# Substitutions in a minibinder against a CdiI immunity protein domain-containing protein

The target is a CdiI immunity protein domain-containing protein from Actinomycetes.

Target sequence: MRNEMVRAVKALADPAHQWSAWVRRELPPGGYDEFTHRIHILYDDTQVLEDPDAAIGIYLRSQEEADALRGLAQALDSLFDECGTELPDEAYLRAPGWPAVVEAANRALSSFDG

Starting binder sequence: SRRAREFLDPSNFDLREELRRYFEFELRMYREAVARGDREAAAESREKMLKVLRRLERVAGRDPEALALYREFKEIVESL

The two are predicted to dock like this:
Amino acid sequence: MRNEMVRAVKALADPAHQWSAWVRRELPPGGYDEFTHRIHILYDDTQVLEDPDAAIGIYLRSQEEADALRGLAQALDSLFDECGTELPDEAYLRAPGWPAVVEAANRALSSFDG
Amino acid sequence: SRRAREFLDPSNFDLREELRRYFEFELRMYREAVARGDREAAAESREKMLKVLRRLERVAGRDPEALALYREFKEIVESL
Repeated sequence: MRNEMVRAVKALADPAHQWSAWVRRELPPGGYDEFTHRIHILYDDTQVLEDPDAAIGIYLRSQEEADALRGLAQALDSLFDECGTELPDEAYLRAPGWPAVVEAANRALSSFDG
Repeated sequence: SRRAREFLDPSNFDLREELRRYFEFELRMYREAVARGDREAAAESREKMLKVLRRLERVAGRDPEALALYREFKEIVESL
């Protein structure tokens, strides 16, 4: 569902939320969020980061959205290339490549508005 | 993107614990939806639990701990 994809991108675009929810576990009662949960949504459930072009007409409405999500996927690939894939969430948030992930997520959000 | 597949591999202990937390969250959402008569929300939560099963199933043939978790969650889903 497109709404679930948008919420996942919003979570990646929001460092305050990331520290609050993913590191400090400050969630509403009965709430749930984690970094890998958002990545599962984007790669497995919707596949918008794995194959953004194929998602046009299903979860994405334009080439602009697909290009923005490809940028986000590239930022995540660079992060994992530098840090490996077995770090805790806090370590990813502190990584030199994390600001680029946040920036790419914000660009993708902008593409959803317009 | 191949890196994301490594990151999401439930053979990782931390990832299995996350899938348990997520499954338990959706199980709670399912039960609350049933209690209030919201069939659509209950079906949505059940489908999300099935997604957790599919993620575990991908590695169950080569990871005994993932297989054990898969079996536990499958038994719960089948009892709903």

All structures and outcomes described here are computed predictions, not measurements.

## Helices 1 and 3 of the binder

The first candidate, F7D in binder helix 1, is predicted to destabilize the complex severely. The phenylalanine sits among target F35, T36, I39, F80, T85 and Y92, a largely hydrophobic pocket. With aspartate, the model finds no reliable binding arrangement, probably because a small, charged side chain cannot fill the pocket and is costly to bury. The starting design remains the incumbent, the best design so far and the basis for the next candidate.

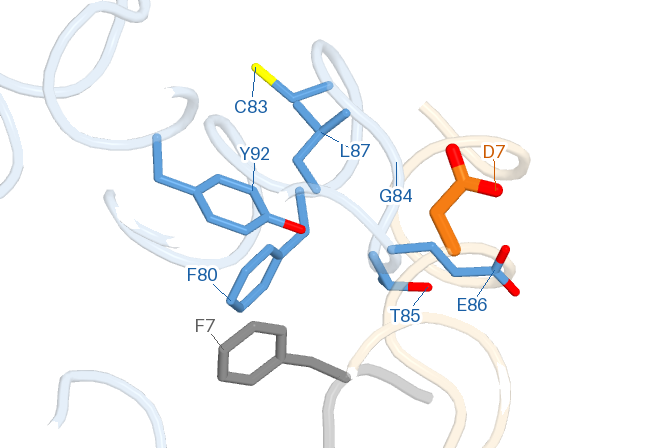
Binder F7D laid onto the earlier pose near target F80, T85 and Y92, with the old side chain in gray, the new one in orange and target residues in blue. Each close-up shows one of several predicted models, with close polar atoms joined by dashes; some don't hold up in repeat predictions, and the text doesn't count them.

K51R, in helix 3, makes the design more likely to bind, by the model. The lysine only grazes target D45, whereas arginine lies against target M1 and forms a salt bridge with target E4. Its longer reach and broad charged group seem to suit this acidic patch. Binder R28 stops packing against target G30, but K51R is carried forward.

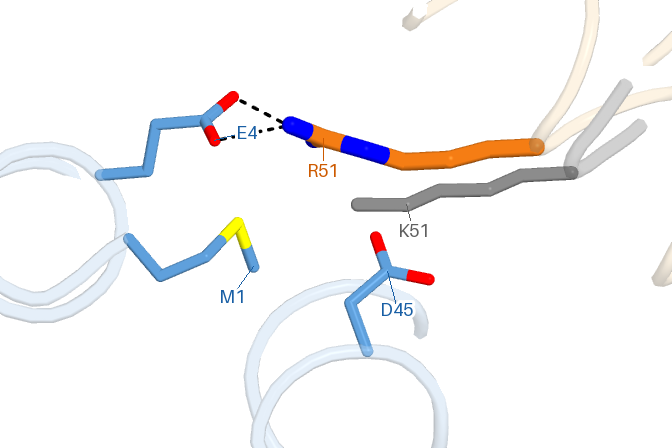
Binder K51R with target M1, E4 and D45.

Pairing N12E, in the loop after helix 1, with R55M in helix 3 is predicted to destabilize the complex greatly, and neither is kept. Binder N12 has no persistent partner, while R55 rests against target H40 and pairs with target D45. The candidate cannot be placed with confidence. Loss of that salt bridge is a plausible cause, but the added negative charge in the loop may also contribute.

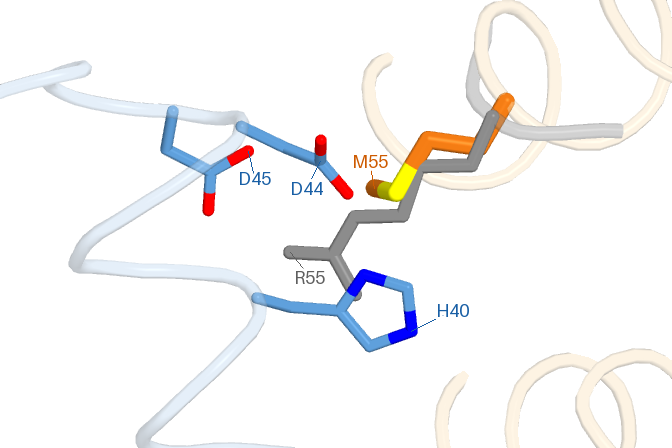
Binder R55M superimposed on the earlier pose, beside target H40, D44 and D45.

## The first connecting loop and helix 2

N12R alone leaves predicted stability about the same. The arginine gives this loop position a hydrogen bond to the backbone of target T85 and contact with target E86. These gains may be offset by the cost of ordering a flexible side chain. The incumbent stands.

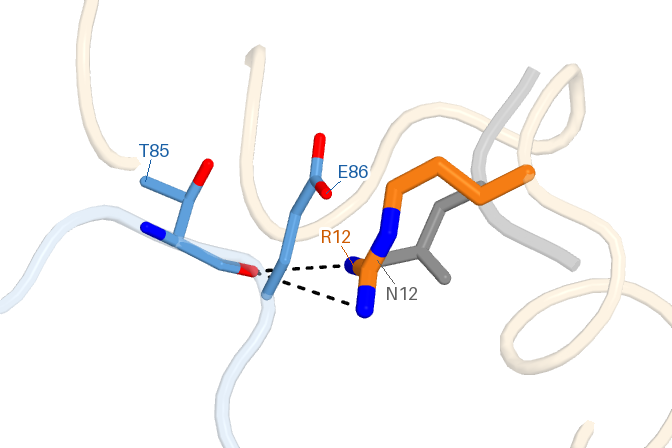
Binder N12R with target T85 and E86.

With E18S in helix 2, the design is about as likely to bind as the incumbent, by the model, and does not replace it. Glutamate hydrogen-bonds to target Y32 and touches target T36. Serine instead hydrogen-bonds to target E34, and binder R28 gains a hydrogen bond to the backbone of target G30. The exchange appears roughly even.

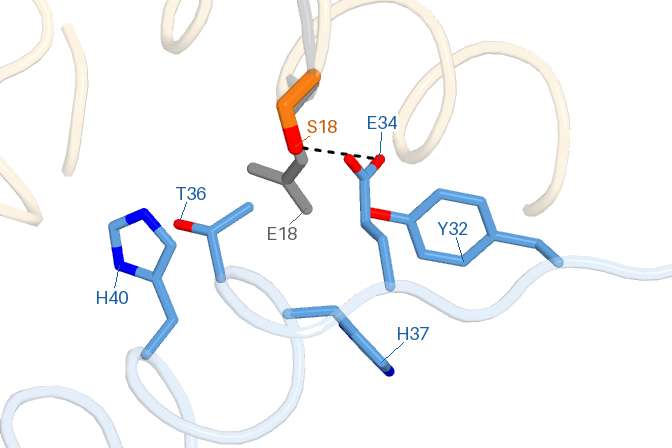
Binder E18S near target Y32, E34, T36, H37 and H40.

Together, N12R and E18S are predicted to stabilize the complex, and both enter the incumbent. Each repeats the contacts it makes alone: R12 with target T85 and E86, and S18 with target E34. In addition, binder R21 settles against target Y32, and binder R28 both hydrogen-bonds to and lies against target G30. Neither substitution suffices singly, so small contributions may be adding up.

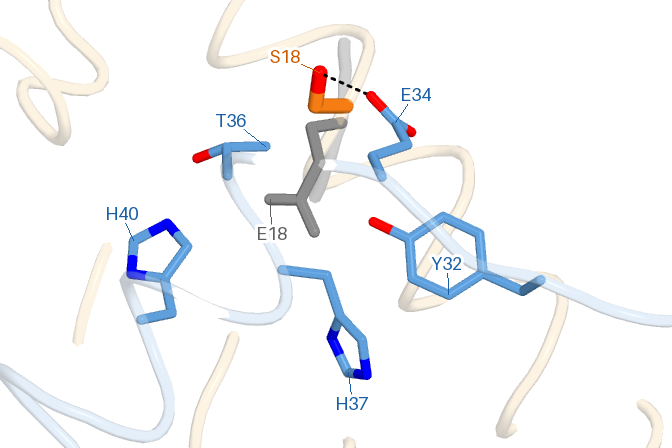
Binder E18S in the double substitution, near target Y32, E34, T36, H37 and H40.

## The hydrophobic center and the target's G30–Y32 loop

By the model, L8H in helix 1 makes binding far less likely. Leucine nestles against target I39 and H40. Histidine keeps both contacts, reaches target Y43 and hydrogen-bonds to target D44, while, among other adjustments, binder R3 loses its hydrogen bond to the backbone of target F80. The contacts alone do not explain so large a decline, though partly burying a polar ring could cost more than its hydrogen bond returns. Leucine stays.

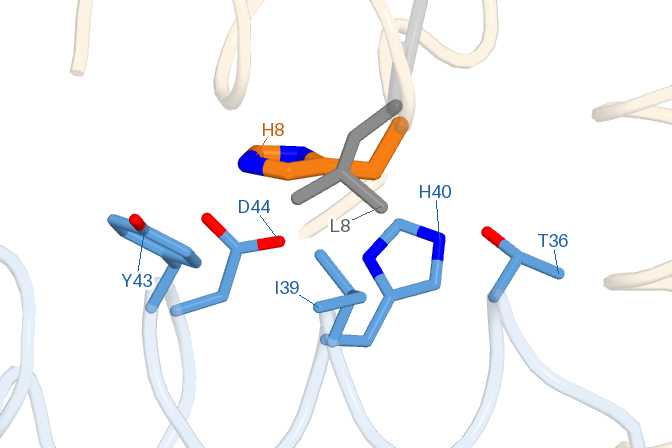
Binder L8H among target T36, I39, H40, Y43 and D44.

A candidate combining F7D with R28K in helix 2 is predicted to destabilize the complex sharply and is discarded. Aspartate keeps only a glancing contact with target T85, and lysine does not reproduce the arginine's hold on target G30. The binder shifts, and its R3, A4 and E6 lose their packing against target F80, Y43 and T85, respectively. F7D was very damaging alone and could account for this, although R28K may add to the loss.

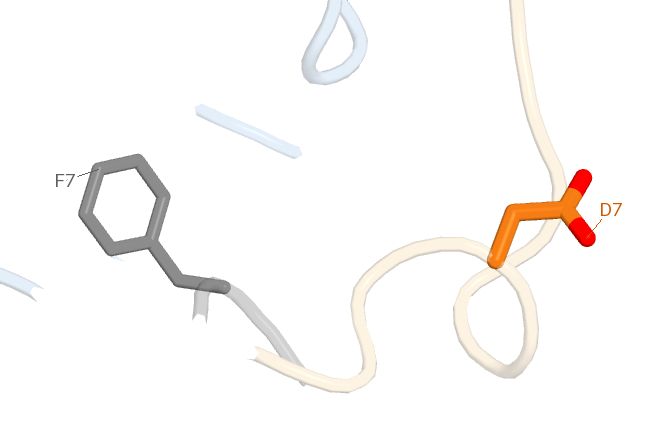
Binder F7D, with the old binder laid onto the new pose and no target residue near enough to draw.

R28Q on its own leaves the design much less likely to bind, by the model. Glutamine gives up the backbone hydrogen bond and packing at target G30, and binder R21 comes away from target Y32. Arginine's length or charge may help hold this edge of the interface. However, its contact with G30 comes and goes among well-ranked designs, so the size of the effect is not fully explained. R28 is retained.

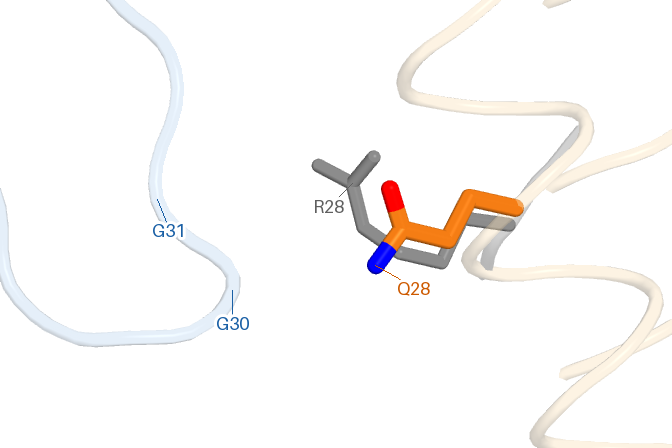
Binder R28Q with target G30 and G31.

F25M in helix 2 and R58N in helix 3, made together, are predicted to destabilize the complex heavily. In the incumbent, F25 covers target G30, G31 and Y32, and R58 forms a salt bridge with target D44. The candidate has no dependable docked structure and is dropped. A flat ring plausibly suits the exposed backbone of glycines, and asparagine lacks arginine's charge and reach, but the two effects cannot be separated.

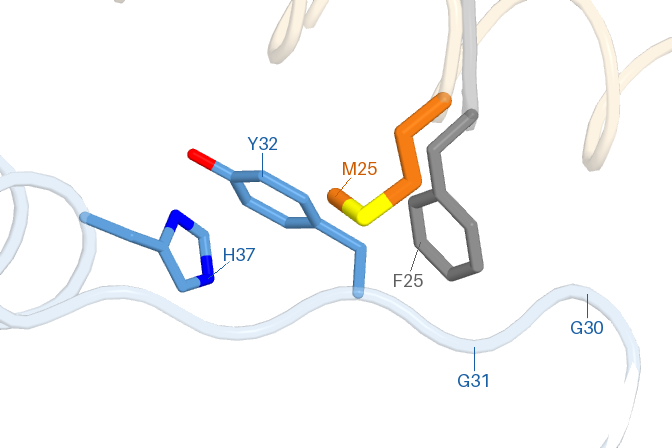
Binder F25M overlaid on the earlier pose, near target G30, G31, Y32 and H37.

## The target's E4–D45 patch and the approach to binder helix 2

Under R51A, modelled binding becomes far less likely. In the incumbent, R51 lies against target M1 and D45 and forms salt bridges with target E4 and D45. Alanine scarcely reaches D45, and binder F25 also loses contact with target G30 and G31. The result supports the idea that a long, positive side chain anchors helix 3 here, and R51 stays.

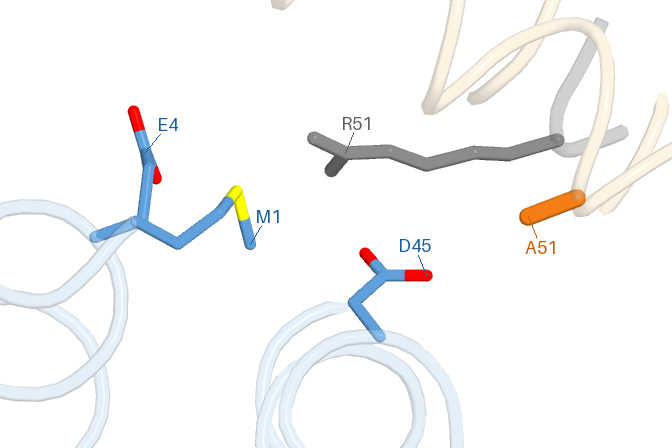
Binder R51A beside target M1, E4 and D45.

L15V, early in helix 2, is predicted to stabilize the complex and joins the incumbent. Leucine contacts target T36, whereas the smaller valine only brushes target H40, so added packing is not the explanation. Binder R21 is no longer close to target R25, which may ease repulsion. That separation also occurs with L8H and R51A, however, and the cause remains uncertain.

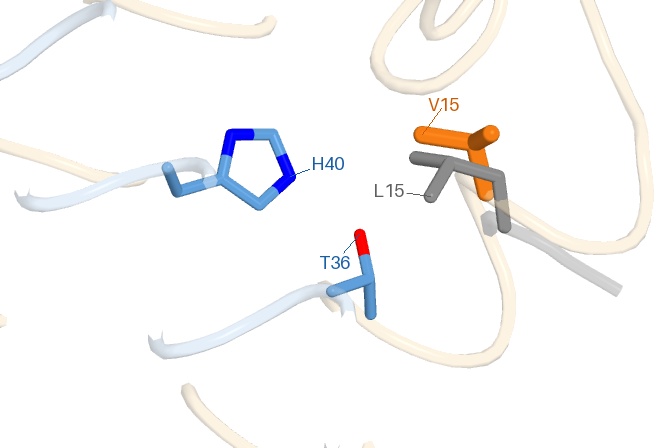
Binder L15V with target T36 and H40.

The loop substitution R12S makes no appreciable difference to predicted stability. Serine loses both the hydrogen bond to the backbone of target T85 and the contact with target E86, which suggests that they are dispensable in this background. The incumbent keeps R12.

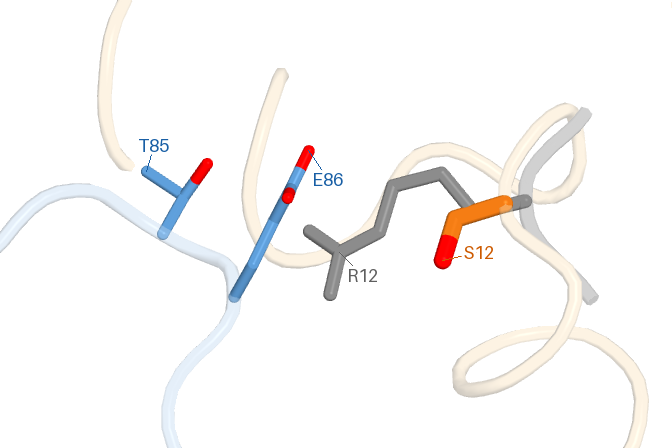
Binder R12S beside target T85 and E86.

Reversing a charge in helix 3 with R51D is predicted to destabilize the complex drastically. The arginine it removes touches target M1 and bridges target E4 and D45, and no trustworthy binding mode emerges for the candidate. A short, negative side chain would probably be repelled by these carboxylates. The substitution is rejected.

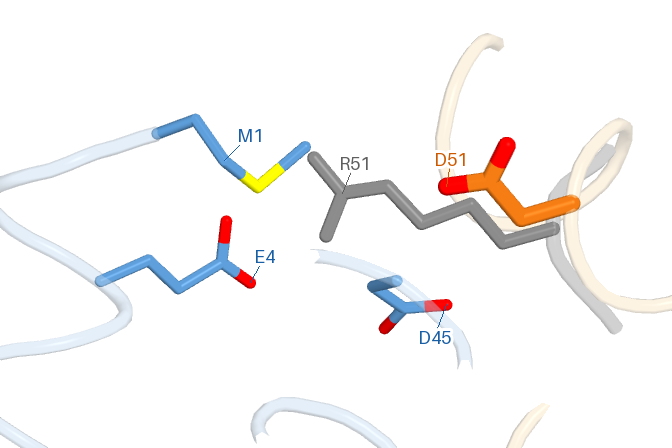
Binder R51D placed on the earlier pose, with target M1, E4 and D45.

## The target's F80 pocket and the polar rim

R3Y, in helix 1, is about as likely to bind as the incumbent, by the model. Arginine lies against target F80 and T85, hydrogen-bonds to the F80 backbone and forms a salt bridge with target D81. Tyrosine spreads over target D77, F80, D81 and T85 and hydrogen-bonds to D81, while the backbone of binder S1 gains a hydrogen bond to target E50. These contacts may compensate for the lost charge pair, but R3Y is not adopted.

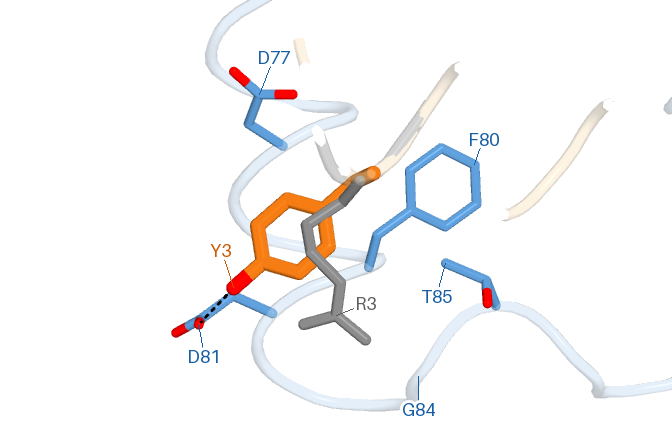
Binder R3Y among target D77, F80, D81, G84 and T85.

At the same position, R3Q is predicted to leave stability essentially unchanged. Glutamine preserves the packing against target F80 and T85 without the arginine's polar bonds, and binder S1 again reaches target E50. The salt bridge to target D81 therefore seems optional, although R3 remains in the incumbent.

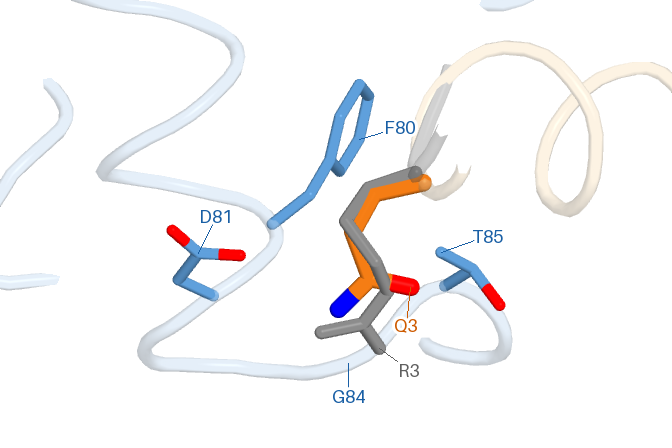
Binder R3Q near target F80, D81, G84 and T85.

R58K in helix 3 has little effect on the modelled likelihood of binding and is not carried forward. The salt bridge with target D44 dwindles to a marginal contact. Either this pair contributes little, or a nearby positive charge is enough.

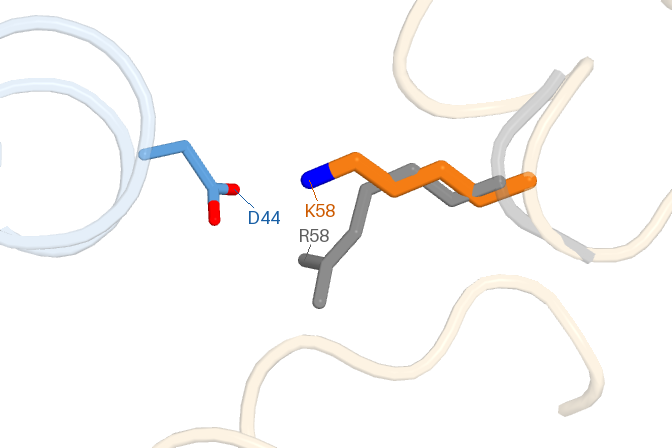
Binder R58K with target D44.

F7L, in helix 1, is predicted to destabilize the complex. Leucine still meets target T36, I39, F80 and T85 but misses the aromatic F35 and Y92. Binder E6 and R12 gain hydrogen bonds to target T85, while R12 leaves target E86. The penalty is milder than for aspartate, consistent with a pocket that favors hydrophobic residues and is filled better by a ring. F7 is kept.

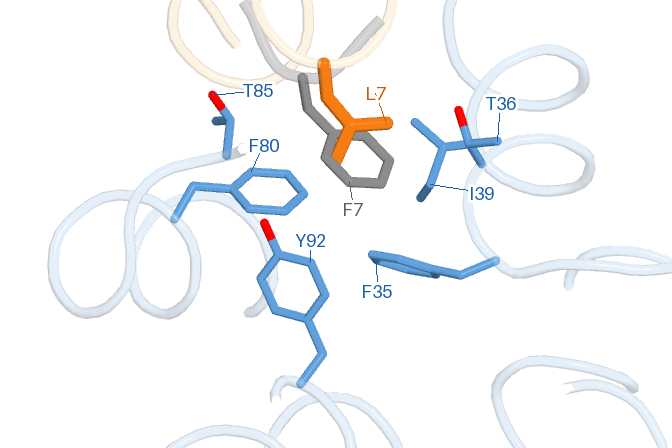
Binder F7L among target F35, T36, I39, F80, T85 and Y92.

With S18A in helix 2, predicted stability is about level, and the incumbent stands. Alanine loses the hydrogen bond to target E34 and only skims target Y32, E34 and T36. Glutamate, serine and alanine fare similarly in direct comparisons, so no particular hydrogen bond appears essential at this position.

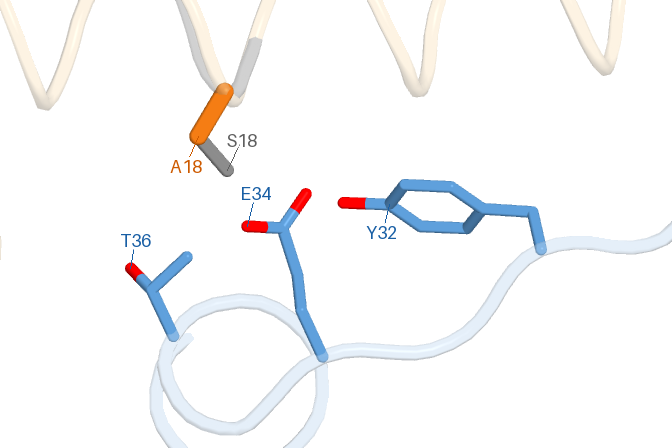
Binder S18A near target Y32, E34 and T36.

## The resulting interface

The best design carries N12R, L15V, E18S and K51R. By the model, it is far more likely to bind than the starting design, and its interface is predicted with confidence.

Final binder sequence: SRRAREFLDPSRFDVRESLRRYFEFELRMYREAVARGDREAAAESREKMLRVLRRLERVAGRDPEALALYREFKEIVESL

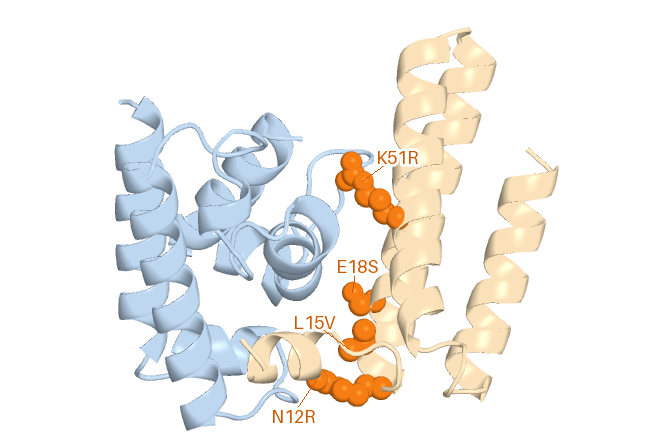
The whole final complex, with the target in pale blue, the binder in pale orange and side chains that differ from the start as orange spheres.

The predictions favor a hydrophobic center on binder helix 1, with phenylalanine at position 7 filling the pocket lined by target F35, I39, F80 and Y92, and leucine at position 8 against target I39, H40 and Y43. On helix 3 they favor arginine at position 51, which faces target E4 and D45 and outperforms lysine, alanine and aspartate.

Arginine is also preferred to glutamine at binder position 28, although it has no steady target contact in the final model. Binder F25, over the target's glycine loop, and binder R55, beside target D45, are reasonable to preserve, but each was changed only alongside another substitution. Valine is favored over leucine at position 15, for unclear reasons. Binder positions 3, 12, 18 and 58 tolerate the single substitutions tried, with R12 and S18 showing a benefit only when introduced together.

The changes to avoid, on these predictions, are a charged or smaller side chain at binder position 7, a polar ring at position 8, glutamine at position 28, and removal or reversal of the positive charge at position 51. Extra polar contacts nearby do not appear to make up for a poorer fit at the hydrophobic center.